# Side-chain chemistry at the interface of a minibinder with a Dyella peptidase C13

The site on peptidase C13 from Dyella posed a mixed chemical problem. It combined the exposed edge of a β-strand, whose backbone offered hydrogen bonds, with helices on which nonpolar side chains lay among charged ones. A binder had to cover the nonpolar surface while compensating the polar groups that it deprived of water.

Target sequence: MLTSIAFALLAGSQPAAATDTFTARVQRAKMAEAGASGPAYQKQFWAKTGNPMTDALKACLASNAPADKSPFTLVADISPDGHPLNVEVRAPTPVAKCLAGQFSAWTFPVPPKLTGSVNYPVEIDVSM

Starting minibinder, 87 residues: GADDADDLLFKPLPASADGSPKIYVLPLDDPDPEALLGRIEDFYFAVPEGEEEISEAQRERIERAREYFREFREETRRAFREYRRRR

Predicted structure:
Amino acid sequence: MLTSIAFALLAGSQPAAATDTFTARVQRAKMAEAGASGPAYQKQFWAKTGNPMTDALKACLASNAPADKSPFTLVADISPDGHPLNVEVRAPTPVAKCLAGQFSAWTFPVPPKLTGSVNYPVEIDVSM
Amino acid sequence: GADDADDLLFKPLPASADGSPKIYVLPLDDPDPEALLGRIEDFYFAVPEGEEEISEAQRERIERAREYFREFREETRRAFREYRRRR
């Protein structure tokens, strides 16, 4: 069973874009969470952003009523200064896009440093 | 109604076997809260497809996730009780 040898190849017209697919971003975020500092950072992340996240989702559901409650995943890269970069959602429902916009305006705890990467990838599954 | 934001409970949970942290949005007016919690538990602890054996490190992560889920379950039951008392 071939599981995904090379995300970086084949479709072939934009090599740099191919290496940064949504799926690749999710996998890098899972690898970062599995690292030694991942669980501690996740605790800090939720301590700071749990209430803003809850408030944003409530507002997004209300402003997009009747809301499409399909689940979605959010990915972002957190800079060393705690700023979110390249916030992306999938499936991009109106609620997911609304949350992504709010998320983009927040500041997060300073993330752990990763070998070979300036920014710290995060991903969040939202189930409704 | 059930779609009002005040009728929803938002609960983040740390990553479990699949490596992805979750936010669950639960309707507080659900007619069977225990069945809902059971479905969330099944989803949260699902082992990735094709793995019948897990590593020692994964076992330790899952054991910690059970502690978090116990607290989540207690908090969620409390939220359901409080919601029903207000009604």

All structures and changes in binding described here were predicted by computation, and none was confirmed by measurement.

In the starting model, binder residues Pro21 to Val25, comprising the second strand and the residue before it, paired with the target backbone at Asp125 and Ser127. The binder's first strand laid Phe10 and Pro12 against a helical surface, and the intervening loop reached target Lys30, Glu33 and Glu123. Each design was compared with the parent sequence, meaning the best design up to that point.

## The binder's strands and their connecting loop

The prediction for Pro14Leu was that binding went down. Pro14, in the binder's connecting loop, had only grazed target Gln42, and the leucine variant could not be placed reliably on the target. So slight a contact did not explain the loss, although proline may have helped by restricting the loop's backbone.

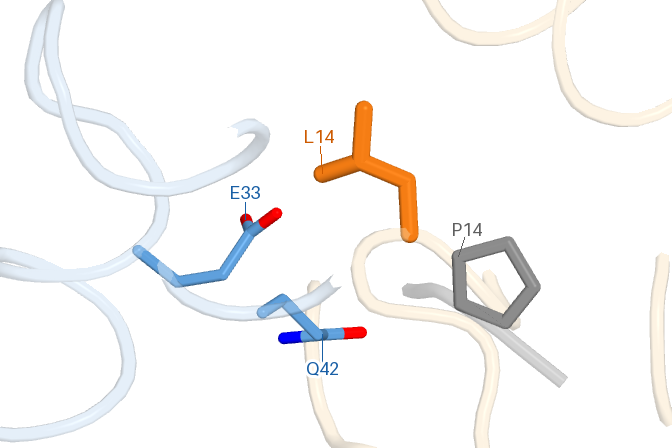
Pro14Leu, overlaid on the parent's pose near target Glu33 and Gln42, with the old side chain in gray, the new one in orange and target residues in blue. Each close-up shows one of several predicted models, with close polar atoms joined by dashes; some don't hold up in repeat predictions, and the text doesn't count them.

Judged against the parent sequence, Phe10Ile improved predicted binding and was carried forward. On the binder's first strand, phenylalanine had rested against target Thr54, Leu57, Lys58 and Leu61, and isoleucine kept all of these but Leu61. A β-branched hydrophobic residue may have suited the strand while still covering this patch. Elsewhere, binder Pro21 gained contact with target Ile124, while binder Asp18 lost both a backbone hydrogen bond to target Lys30 and a close approach to the like-charged target Asp125.

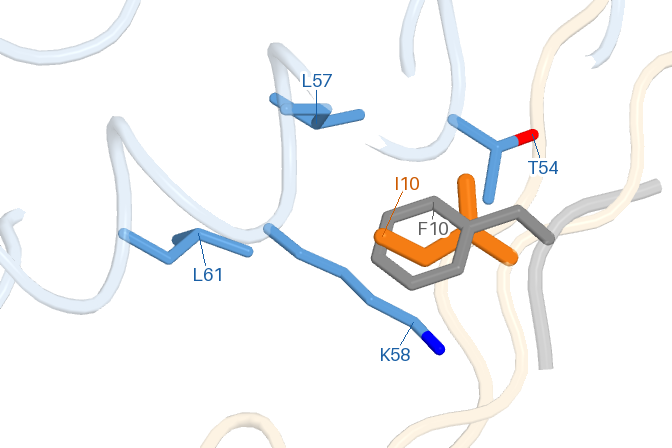
Phe10Ile with target Thr54, Leu57, Lys58 and Leu61.

For modelled binding, Tyr24His was very harmful. Tyrosine on the binder's second strand had lain against target Ser127, whereas the histidine design yielded no dependable bound structure. The smaller, more polar ring may have supported the strand pairing less well.

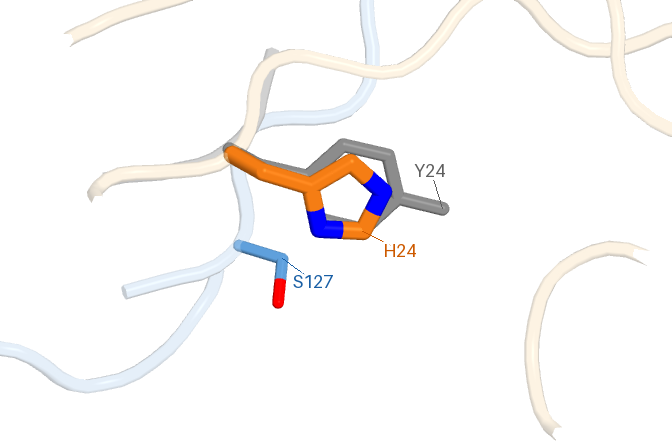
Tyr24His beside target Ser127.

The Pro21Arg design was predicted to bind far worse and was dropped. At the entrance to the binder's second strand, proline had nestled against target Gln42, Trp46, Glu123 and Ile124, with its backbone hydrogen-bonded to that of target Asp125. With arginine, the binder's placement became uncertain. A long, flexible cation probably could not replace a compact ring in this partly nonpolar setting, despite the nearby acids.

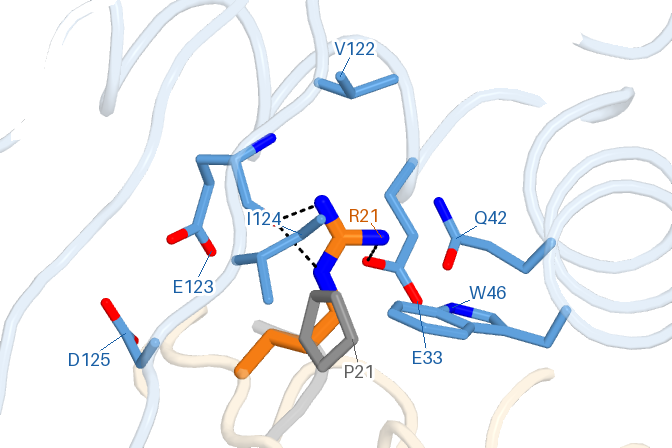
Pro21Arg among target Glu33, Gln42, Trp46 and Val122 to Asp125.

Checked in silico, Tyr24Trp looked like a large downgrade. No trustworthy complex emerged to show whether tryptophan could keep tyrosine's contact with target Ser127. Since both a larger and a smaller ring fared badly, binder position 24 may have depended on tyrosine's particular shape or its hydroxyl group.

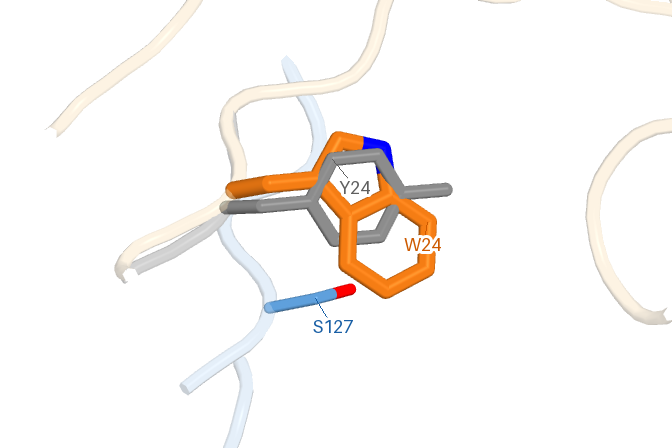
Tyr24Trp beside target Ser127.

For Pro12Glu, the computed verdict was weaker binding. Proline on the binder's first strand had leaned on target Trp46. Glutamate kept that contact and added a hydrogen bond to the same residue, but binder Pro21 lost its contact with target Ile124. The cost of partly stripping water from a carboxylate plausibly outweighed the new bond.

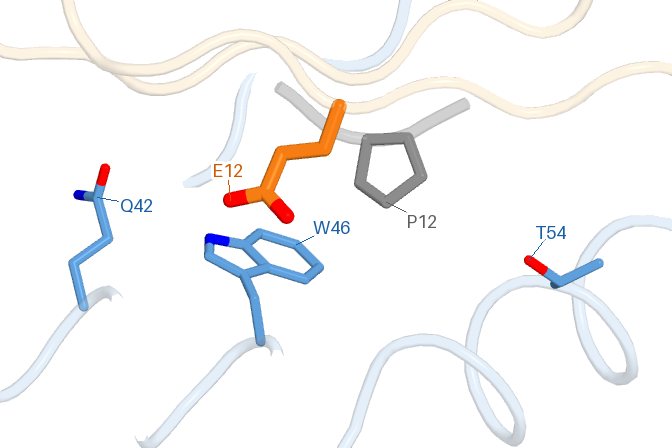
Pro12Glu with target Gln42, Trp46 and Thr54.

Relative to the parent sequence, Pro12Thr and Ser20Gln together greatly diminished predicted binding. Binder Pro12 had contacted target Trp46, and Ser20 in the connecting loop had hydrogen-bonded to target Lys30 and Glu123. The variant had no well-defined binding mode. Glutamine may have been too long to reproduce serine's bonds, but the loss could not be assigned to either substitution alone.

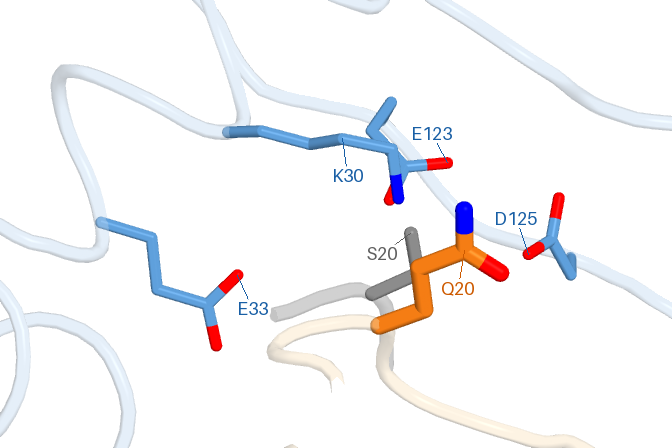
Ser20Gln with target Lys30, Glu33, Glu123 and Asp125.

## The amino-terminal loop and the contact with target Glu33

For binding to the target, Ala5Ile was predicted to be beneficial, and it joined Phe10Ile in the parent sequence. Alanine in the binder's amino-terminal loop had scarcely reached target Lys58 and Ala62, whereas isoleucine settled against both. The larger side chain probably buried more nonpolar surface, to which even lysine can contribute through its methylene groups.

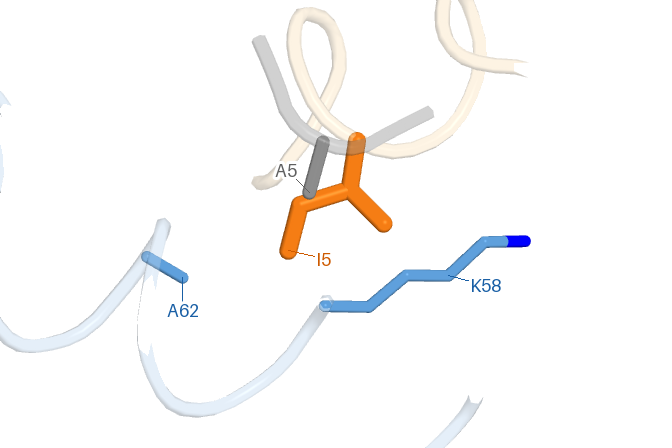
Ala5Ile with target Lys58 and Ala62.

The Ala15Ser design brought neither gain nor loss in computed binding and was not retained. Alanine in the binder's connecting loop had touched target Glu33 and made a backbone hydrogen bond to target Gln42. Serine exchanged these for a hydrogen bond to Glu33, and binder Pro14 came to rest on target Trp46. The gains and losses apparently balanced.

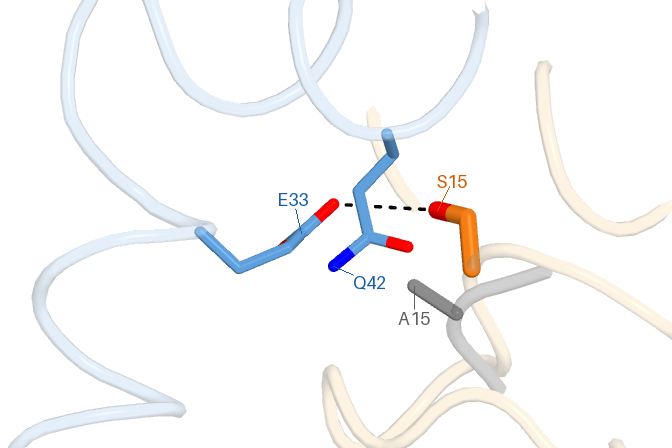
Ala15Ser with target Glu33 and Gln42.

Examined computationally, Ala15Thr looked like an upgrade, and it entered the parent sequence. Like serine, threonine replaced alanine's contacts with a hydrogen bond to target Glu33, and binder Pro14 again met target Trp46. The contacts therefore did not explain why it did better than serine. Its extra methyl group may have restrained the side chain or the loop.

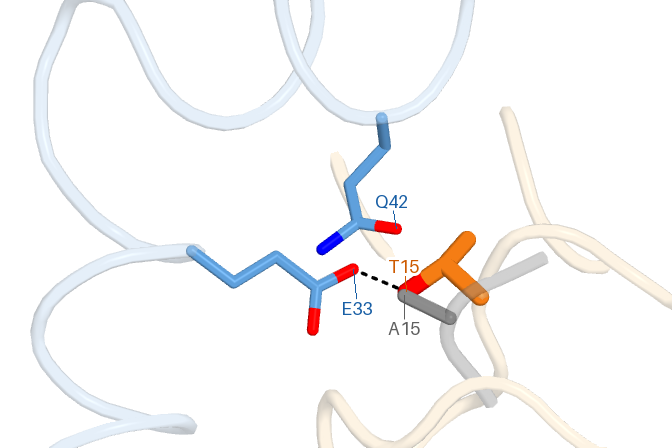
Ala15Thr with target Glu33 and Gln42.

## The acidic strand edge and the neighboring helices

The prediction for Lys22Arg was that binding fell sharply. On the binder's second strand, lysine and arginine each lay against target Asp125 and formed a salt bridge with it. The only other change was that binder Asp18, which had drifted back toward Asp125 in the parent, moved away again. Neither observation accounted for the result, and preserving a salt bridge was evidently no guarantee of preserving predicted affinity.

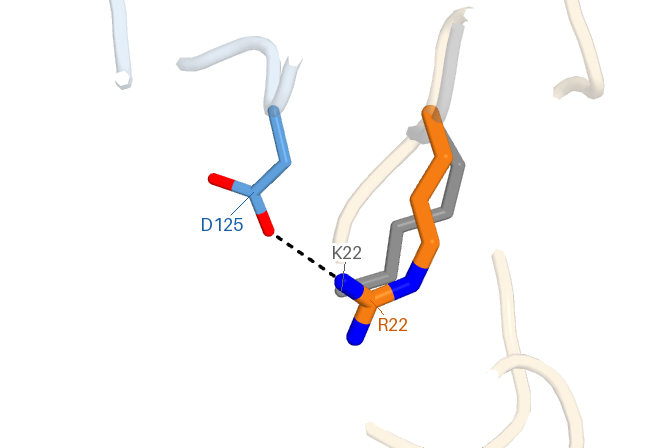
Lys22Arg beside target Asp125.

Compared with the parent sequence, Ile10Glu with Arg61Met gave much weaker modelled binding. Binder Ile10 had covered target Thr54, Leu57 and Lys58, while Arg61, on the binder's second helix, had only skimmed target Lys30, Glu33 and Ala34 in this parent. The variant could not be positioned with confidence. A carboxylate facing target Leu57 was a plausible liability, as was removing a positive charge near target Glu33, but the effects were not separated.

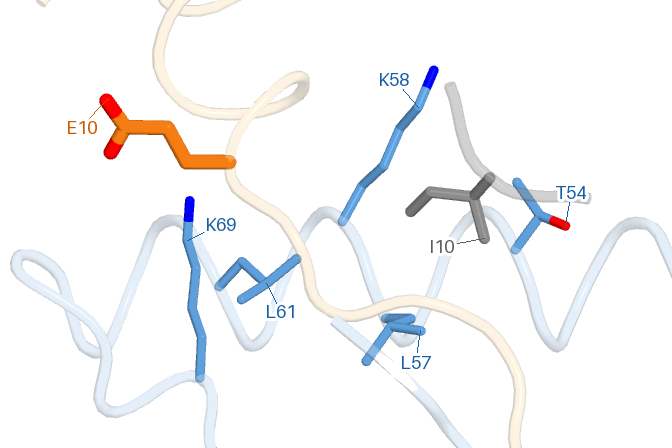
Ile10Glu, overlaid on the parent's pose, with target Thr54, Leu57, Lys58, Leu61 and Lys69.

For predicted binding, Gly19Lys was severely harmful. Glycine in the binder's connecting loop had made only marginal contact with target Glu33 and Glu123, and although both could in principle attract lysine, no reliable complex was obtained. Glycine adopts backbone angles that are costly for other residues, so the loop may have needed its conformational freedom or its small size.

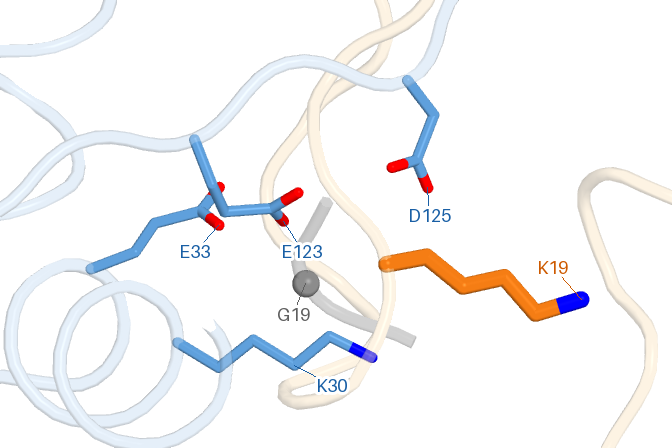
Gly19Lys, overlaid on the parent's pose, with target Lys30, Glu33, Glu123 and Asp125.

The design combining Ile10Leu and Pro14Asp was expected to bind far worse and was set aside. Binder Ile10 had lain against target Thr54, Leu57 and Lys58, and binder Pro14 against target Trp46; the new arrangement was too uncertain to interpret. The pair removed β-branching from the strand and replaced a rigid loop residue with a charged one. Either could have been responsible, though the earlier Pro14Leu result suggested that losing proline contributed.

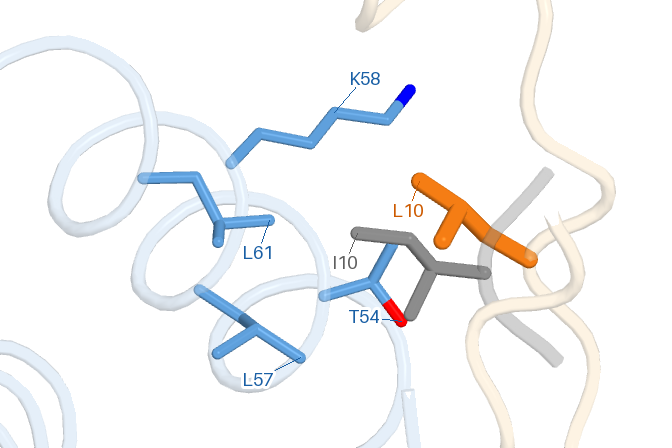
Ile10Leu with target Thr54, Leu57, Lys58 and Leu61.

Assessed in silico, Thr15Ala with Phe43Asp looked like an upgrade, and both were carried forward. Binder position 15 gave up its hydrogen bond to target Glu33 for simple packing, and binder Asp18 once more withdrew from target Asp125. Position 43, on the binder's first helix, had no persistent contact with the target as either residue. Because Thr15Ala merely restored alanine, this design differed from the lower-ranked Ala5Ile design only by Phe43Asp. That comparison pointed to a benefit from the aspartate, perhaps through the binder's fold or overall charge, which direct contacts did not explain.

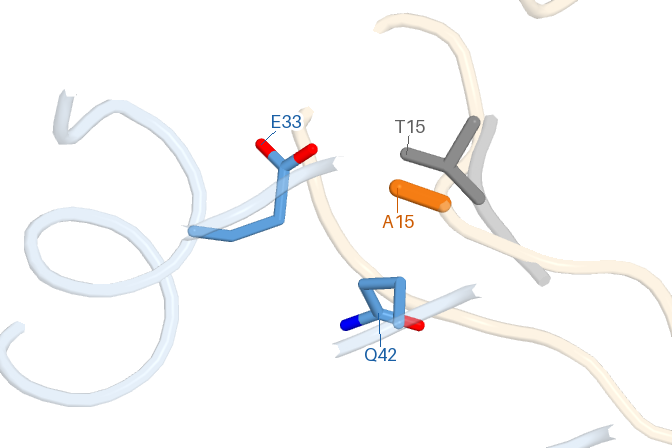
Thr15Ala with target Glu33 and Gln42.

## The surface around target Trp46

For Pro12His, predicted binding was essentially flat, and the parent sequence was kept. Histidine on the binder's first strand preserved proline's contact with target Trp46 and also reached target Gly50, but binder Pro14 lost its own contact with Trp46. One change may have offset the other.

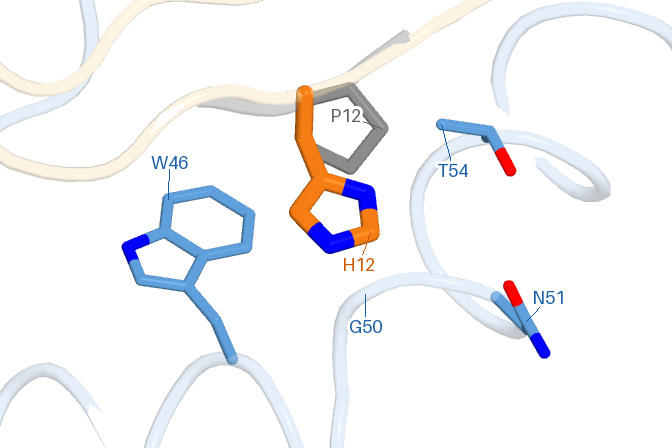
Pro12His with target Trp46, Gly50, Asn51 and Thr54.

Judged against the parent sequence, Pro12Trp made no appreciable difference to computed binding and was not adopted. Where proline had met only target Trp46, the new indole also spread over target Gly50 and Thr54 and hydrogen-bonded to target Asn51. Binder Pro14 again parted from Trp46. The position appeared to have room for large rings, but the broader contact brought no net advantage.

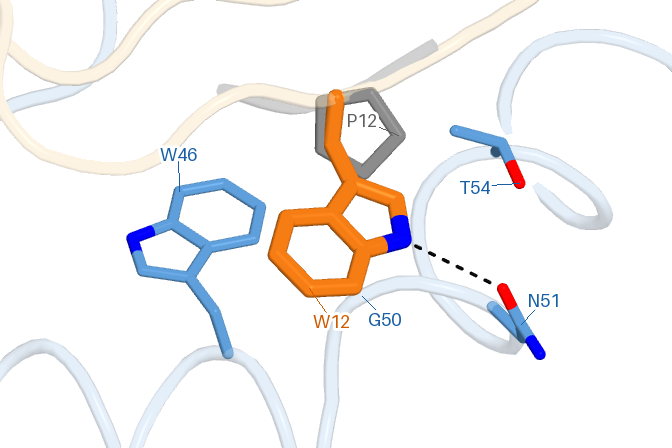
Pro12Trp with target Trp46, Gly50, Asn51 and Thr54.

## The interface as a whole

The best design carried Ala5Ile, Phe10Ile and Phe43Asp. It was predicted to bind far better than the starting sequence, and its interface was modelled with confidence.

Final sequence: GADDIDDLLIKPLPASADGSPKIYVLPLDDPDPEALLGRIEDDYFAVPEGEEEISEAQRERIERAREYFREFREETRRAFREYRRRR

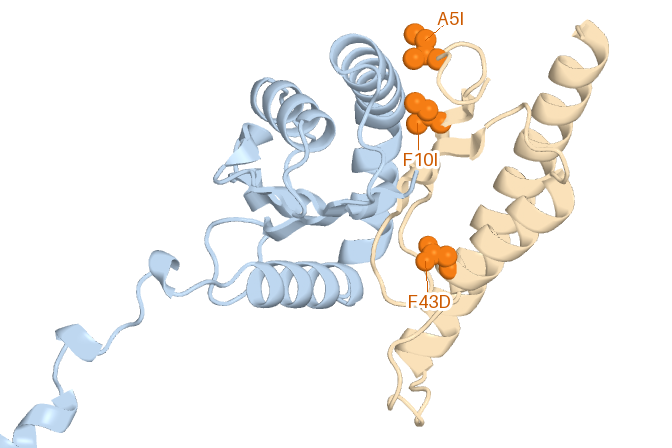
The whole final complex, with the target in pale blue, the binder in pale orange and the side chains that differ from the start as orange spheres.

The predictions favored a binder that paired with the target's strand edge, using the backbones of Pro21, Ile23 and Val25 to bond with target Asp125 and Ser127. Binder Ile23 also fitted against target Trp46, Met53, Ile124 and Val126, and binder Val25 against target Met128, although neither position was varied. Along this segment the models preferred Pro21, Lys22 and Tyr24, and even conservative replacements of the latter two were costly.

On the target's helices, the predictions favored isoleucine at binder positions 5 and 10, covering the surface from target Thr54 to Ala62. Beside target Trp46, binder position 12 accepted proline, histidine or tryptophan, whereas glutamate was disfavored. In the binder's connecting loop, the favored residues were proline at 14, glycine at 19 and a small side chain at 15, where threonine outranked alanine before Phe43Asp was added and was never tested alongside it. Binder Asp18, Ser20 and Arg61 supplied polar partners for target Lys30, Glu123 and Glu33, respectively, though their individual contributions were not isolated. Away from the interface, aspartate was favored at binder position 43.

The predictions argued against placing charge on the nonpolar contacts, replacing the connecting loop's prolines or glycine, and assuming that an added hydrogen bond or a broader contact would by itself strengthen binding.